Computed effects of side-chain changes in a minibinder against snaclec 5-like

The target was snaclec 5-like from Euacanthomorphacea, possibly a single domain of that protein.

Target sequence: MNDSAPPLILIRENKTWAEALDYCRENYNDLVSVYDRHIQGWAAEKAKLADSPYVWLGIRYTCTMGFWFWVGGQQPCYENWAQGKGTGDCEMSGAMERAGDSQWFSLSDAQRLNFICSNNTNVD

Starting binder sequence: DDDDEERREFVARVYEKLEAYLREVLRADDELLASLRRASRRGRRGSLEALVRVVIDYEAARSQGEDEERVDRIFVERLAEALAAFQ

Backbone model:
């Protein structure tokens, strides 16, 4: 019954986006990819428990290629950007607001925030 | 279906944009460009993830004010290594 929830893990340590990515990839699988509204709901529940006002997600804008992308290399089909807050610029990554409607904000990737890891690929 | 095609088109655009950057901005040699095109045709998920990691590290290094020539050289070297690992 309880095994149907995705294995999302809130890390209550403030790290830059790159440090958070490395942490998740070293200890779990990756920073969380929020690819549909079901995982959005589960990530929002975790984010409400954060110590920082936002939590890092696995979405980043790359100036080299000019795209937002999930760190797994897929284009975001599902989006939950706060209005006007998903505009890309160099050195920006996506974070979920702890409060409110848990919408996403483009923030400087140098900010130190709590973050959510995913550990959803244990079989291969 | 429509999601699978959008995903394939997105992956193709990622490789296309990376190739354009390498050719036009960094003037990478033809061997690296050919390796990138081969990886694009194969479409392996692991190779895209590895390339994305290299791009992320590159952009971080450029933003920290490191020597641009050195950073660009390391970027090209790491891309070549990642592509070779998935050939």
């Amino acid at each position: 019954m309880n095994d149907s929830a995705p294995p999302l893990i809130l890390i209550r340590e403030n790290k830059t986006w790159a440090e958070a990515l490395d942490y998740c990839r070293e200890n779990y699988n990756d920073l969380v990819s929020v690819y549909d509204r079901h995982i959005q709901g589960w990530a929002a529940e975790k984010a409400k428990l954060a110590d920082s006002p936002y939590v890092w997600l696995g979405i980043r804008y790359t100036c080299t290629m000019g795209f937002w992308f999930w760190v797994g290399g897929q284009q975001p089909c599902y989006e939950n950007w706060a209005q006007g807050k998903g505009t890309g610029d160099c050195e920006m990554s996506g974070a979920m607001e702890r409060a409110g409607d848990s919408q996403w904000f483009s923030l400087s990737d140098a900010q130190r925030l709590n973050f959510i890891c995913s550990n959803n690929t244990n079989v291969d | 279906d429509d999601d699978d095609e959008e995903r394939r088109e997105f992956v193709a655009r990622v490789y296309e944009k990376l190739e354009a950057y390498l050719r036009e901005v960094l003037r990478a040699d033809d061997e690296l460009l050919a390796s990138l095109r081969r990886a694009s045709r194969r479409g392996r998920r692991g190779s895209l993830e590895a390339l994305v990691r290299v791009v992320i590290d590159y952009e971080a290094a450029r933003s920290q004010g490191e020597d641009e020539e050195r950073v660009d050289r390391i970027f090209v070297e790491r891309l070549a290594e990642a592509l070779a690992a998935f050939q």

All structures and effects on binding reported here were computed, and none was measured.

Step 1. E59K replaced Glu59 in binder helix 3, which formed a salt bridge with target Arg60 and hydrogen bonds with Thr62, Thr64 and the backbone of Cys63 and Thr64. The modelled interaction became far weaker, and the starting design remained the running best. No reliable pose emerged, probably because lysine put a positive charge beside Arg60 and could not accept hydrogen bonds.

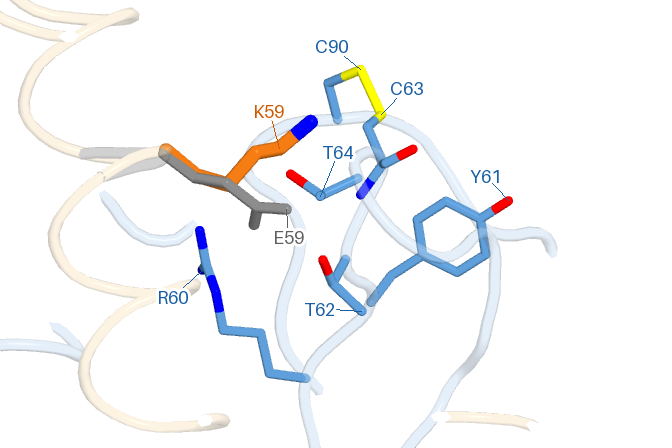
E59K laid onto the earlier pose near target Arg60, Thr62 and Thr64, with the old side chain gray, the new one orange and target residues blue. Only one of the repeated predictions is pictured each time, with dashes for its possible hydrogen bonds; the text goes by what most predictions agree on, which may be fewer bonds.

Step 2. V52I lengthened a helix 3 side chain that rested against target Phe69. Performance in silico was about the same, and the change was not kept. Isoleucine also reached target Val71, to no evident benefit.

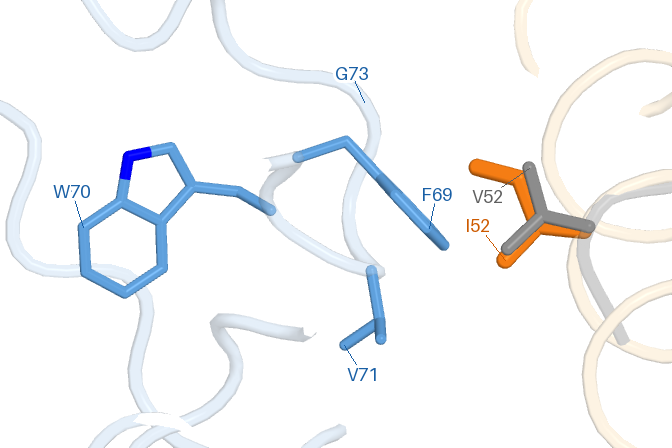
V52I beside target Phe69 and Val71.

Step 3. V52M and E59N together altered the binder's contact with target Phe69 and its polar network around target Arg60. The variant underperformed in silico and was dropped. Its placement was uncertain. Shorter, uncharged asparagine could not form the salt bridge, a plausible cause, although the two effects were not separated.

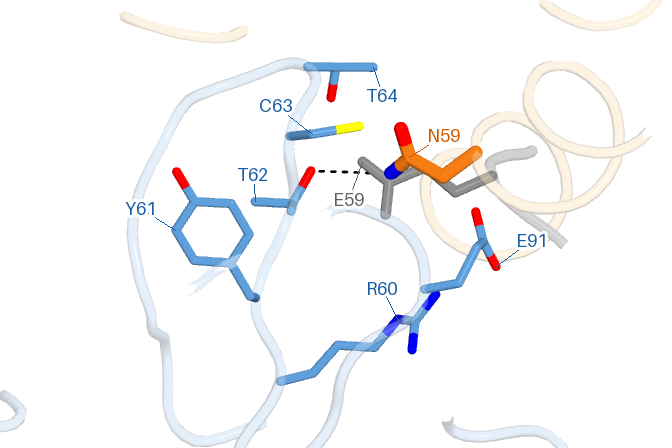
E59N near target Arg60, Thr62 and Thr64.

Step 4. V14A trimmed a helix 1 residue lying against target Met65 and Phe67. The model rated binding about as likely as before, so valine stayed. In a shifted pose, alanine touched only Phe67, binder Lys17 lost Phe67, and binder Val52 gained Met65. The rearrangement may have offset the smaller side chain.

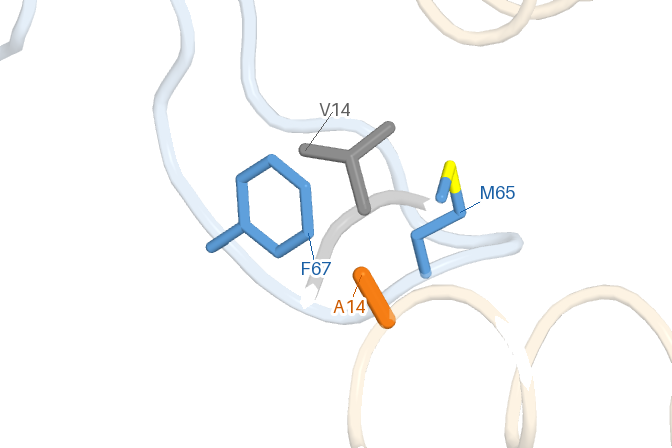
V14A with target Met65 and Phe67.

Step 5. E49M, V55A and Y58D were combined in helix 3. Glu49 had contacted target Gly72, Val55 had grazed Thr62, Thr64 and Met65, and Tyr58 had brushed Thr64. The modelled interface deteriorated, and all three were discarded. With no dependable pose, no single change could be blamed.

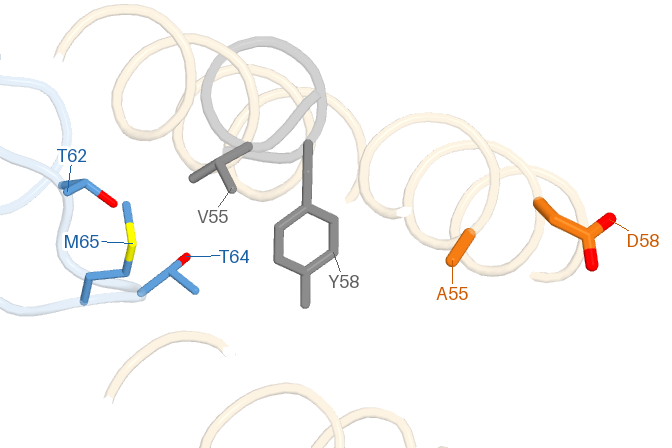
V55A and Y58D laid onto the earlier pose by target Thr62, Thr64 and Met65.

Step 6. L18N put an amide in place of a helix 1 leucine that touched target Met65. By the model, the variant was far less likely to bind, and it was set aside. It had no well-defined pose, suggesting that a small polar group could not replace the leucine's hydrophobic packing.

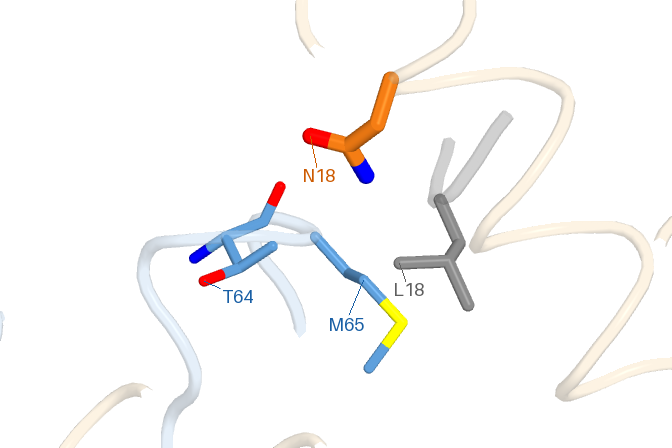
L18N laid onto the earlier pose near target Thr64 and Met65.

Step 7. L18M, Y21W and E59R changed the binder residues contacting target Met65, Thr64 and the Arg60 region, respectively. The combination underperformed by a wide margin in silico and was not retained. The model could not place it reliably. Repulsion between the new arginine and target Arg60 would fit step 1, but the other changes may have contributed.

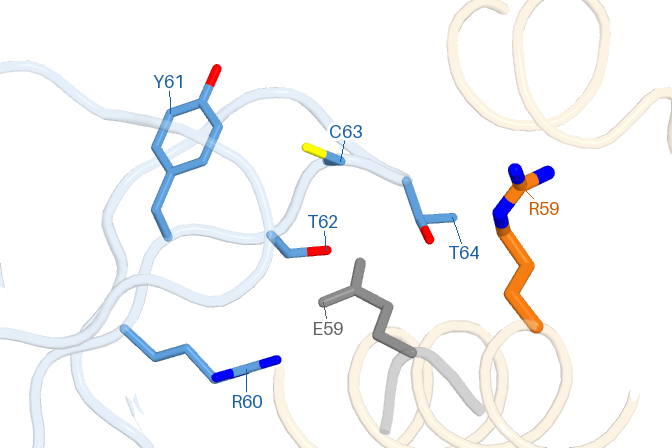
E59R laid onto the earlier pose near target Arg60, Thr62 and Thr64.

Step 8. V52L exchanged the binder valine next to target Phe69 for leucine. The modelled interface improved, and this design became the running best. Phe69 remained the partner. Since isoleucine had made no difference, leucine's shape or greater helix propensity probably mattered more than its added bulk.

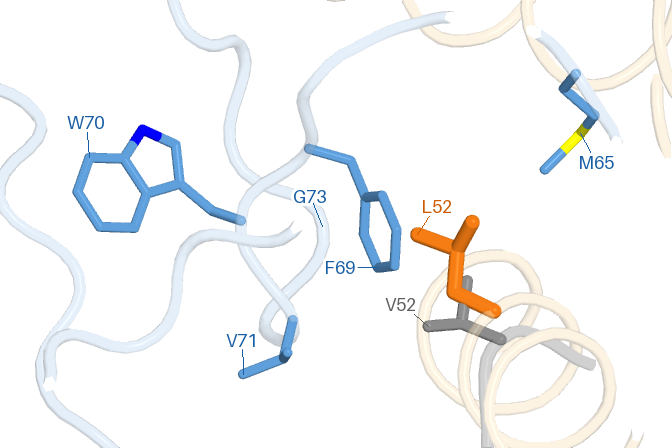
V52L among target Met65, Phe69 and Val71.

Step 9. L48N replaced a helix 3 leucine that only skimmed target Gly73. The modelled interaction weakened, and leucine was retained. Asparagine made the same marginal contact, so the interface did not explain the loss. A polar side chain may have suited the binder's own packing less well.

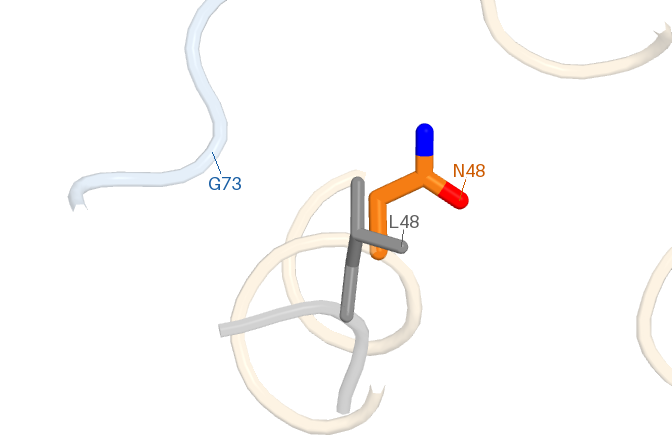
L48N near target Gly73.

Step 10. L18V shortened the binder leucine beside target Met65. The variant was less likely to bind, by the model, and was dropped. Valine still touched Met65, while binder Val14 lost that contact and Glu59 added packing against target Thr64. Hydrophobicity alone appeared insufficient without leucine's size and shape.

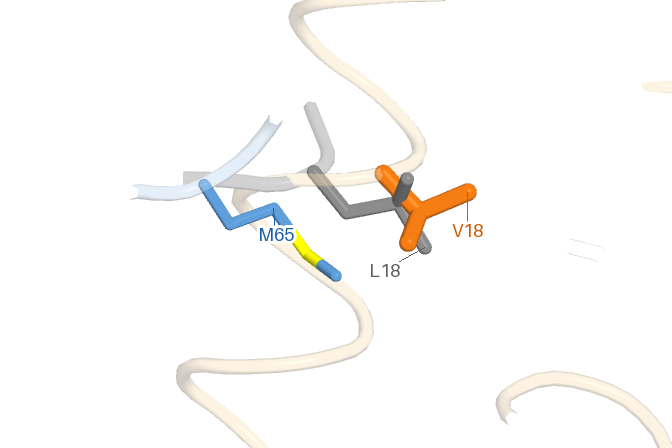
L18V beside target Met65.

Step 11. L52F and E59Q altered the binder leucine on target Phe69 and the glutamate paired with target Arg60. The pair underperformed the running best in silico and was not adopted. Phenylalanine spread across target Met65, Phe67, Phe69 and Gly73. Glutamine kept most of the hydrogen bonds but lost the salt bridge and the bond to the Thr64 backbone. Either the lost charge or crowding by the ring could have been responsible.

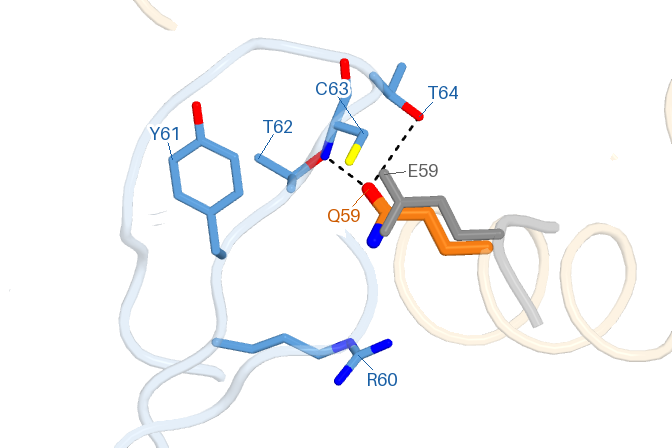
E59Q with target Arg60, Thr62, Cys63 and Thr64.

Step 12. A60L enlarged a helix 3 alanine that had no consistent contact with the target. The modelled interaction grew stronger, and the change was carried forward. Leucine reached Ala18 in a target helix, probably extending the buried hydrophobic surface.

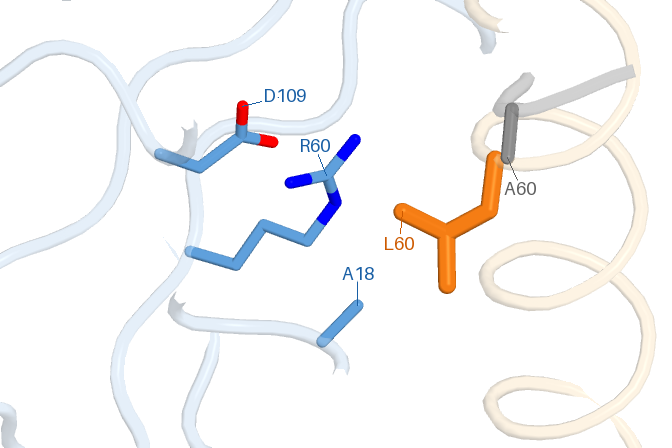
A60L near target Ala18, Arg60 and Asp109.

Step 13. L18Q substituted glutamine for the binder leucine against target Met65. The modelled interface deteriorated sharply, and the change was discarded. Glutamine still touched Met65, so the contacts did not account for the drop. Taken with asparagine and valine, it suggested a need for leucine-like nonpolar bulk, perhaps partly within the binder.

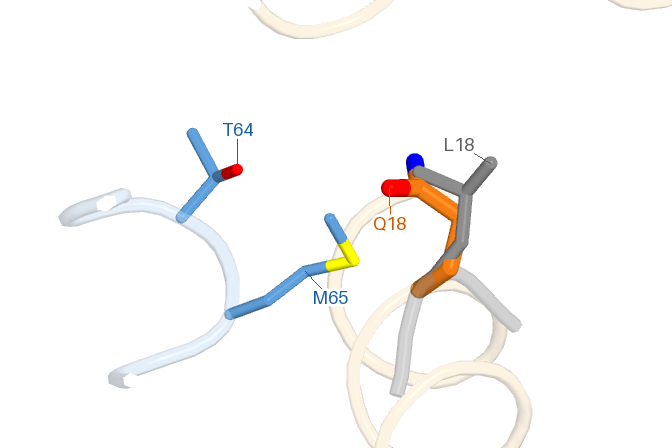
L18Q near target Thr64 and Met65.

Step 14. E59M replaced the binder glutamate bonded to target Arg60, Thr62, Cys63 and Thr64. The model found binding far less likely, and glutamate stayed. Methionine lay against target Thr62 and Phe69 without any polar bonds. The pose shifted: binder Tyr21 gained target Met65, but binder Val14, Leu52 and Arg53 lost Met65, Phe69 and Arg25, respectively. The polar network had apparently helped hold the binder in register.

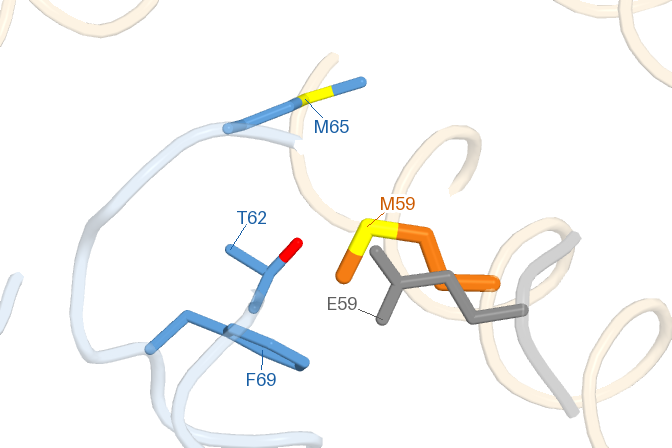
E59M with target Thr62, Met65 and Phe69, with the old binder laid onto the new pose.

Step 15. L48V shortened the binder leucine in marginal contact with target Gly73. The variant outperformed the running best in silico and replaced it. Valine made no lasting target contact, and binder Val14 lost target Met65, leaving the gain unexplained by contacts. Given step 9, a compact nonpolar residue may have fitted best here.

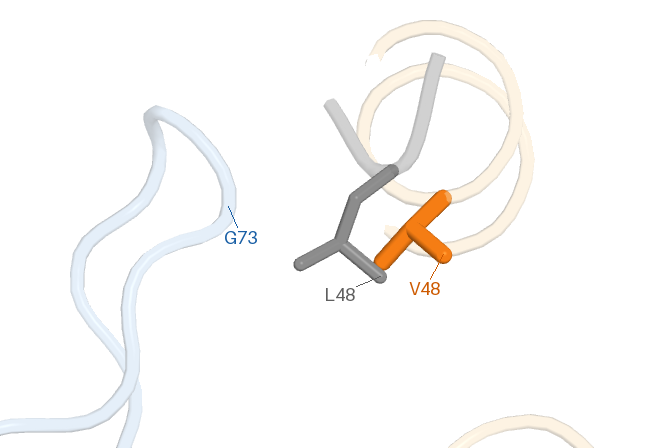
L48V near target Gly73.

Step 16. D2N, E6Q and R53D were introduced together. In the binder, Asp2 had no stable target contact, Glu6 grazed target Cys77, and Arg53 lay against the like-charged target Arg25. The modelled interface improved, and all three were kept. Asp53 formed a salt bridge with Arg25, Asn2 stayed clear, Gln6 brushed target Gln75 and Cys77, and binder Phe10 touched target Phe69. Turning repulsion into attraction was the likeliest reason, though R53D was not tested alone.

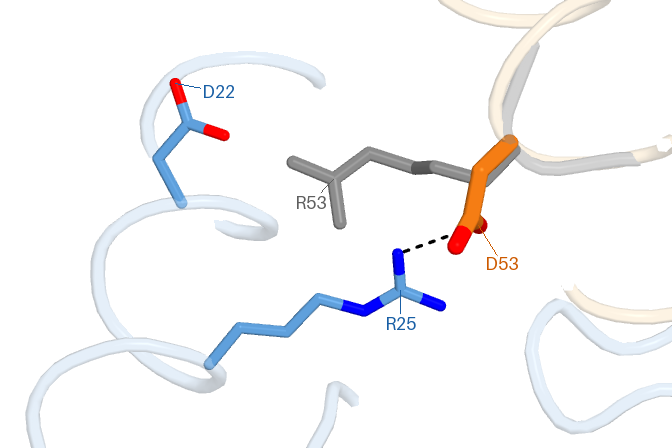
R53D near target Asp22 and Arg25.

Step 17. R13L and E49K replaced binder residues resting on target Phe67 and Gly72, respectively. By the model, the variant was more likely to bind, and it became the running best. Both contacts persisted, although Lys49 brought a like charge near target Arg25 and binder Phe10 lost target Phe69. Leucine may have suited the Phe67 ring better, but the contacts did not explain the gain, and neither change was isolated.

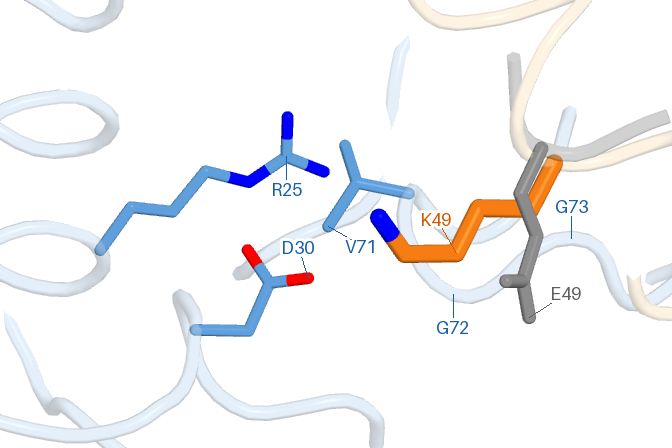
E49K near target Arg25, Asp30 and Gly72.

The best design overall carried D2N, E6Q, R13L, L48V, E49K, V52L, R53D and A60L. It far outperformed the start in silico, and its interface was predicted with confidence.

Final binder sequence: DNDDEQRREFVALVYEKLEAYLREVLRADDELLASLRRASRRGRRGSVKALLDVVIDYELARSQGEDEERVDRIFVERLAEALAAFQ

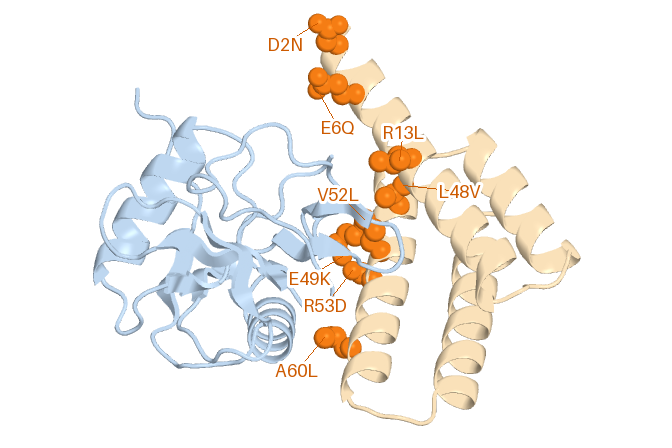
The final complex, with the target pale blue, the binder pale orange and side chains that differ from the start as orange spheres.

The predictions favored glutamate at binder position 59, paired with target Arg60 and hydrogen-bonded to Thr62 through Thr64. Every variant that replaced it fared worse. Around this anchor, the target's Met65, Phe67 and Phe69 were covered by largely nonpolar packing from binder Phe10, Leu13, Val14, the Lys17 side chain, Leu52, Val55 and Ile56. Leucine was preferred at binder positions 52 and 60, and also at 18, although its direct Met65 contact was absent from the final model. Valine was preferred at 48.

At the edges, the predictions were consistent with an acid at binder position 53 facing target Arg25, and the unchanged binder Arg45 paired with target Asp124 in the final model. They argued against a positive or nonpolar residue at 59, a polar or smaller one at 18, and asparagine at 48.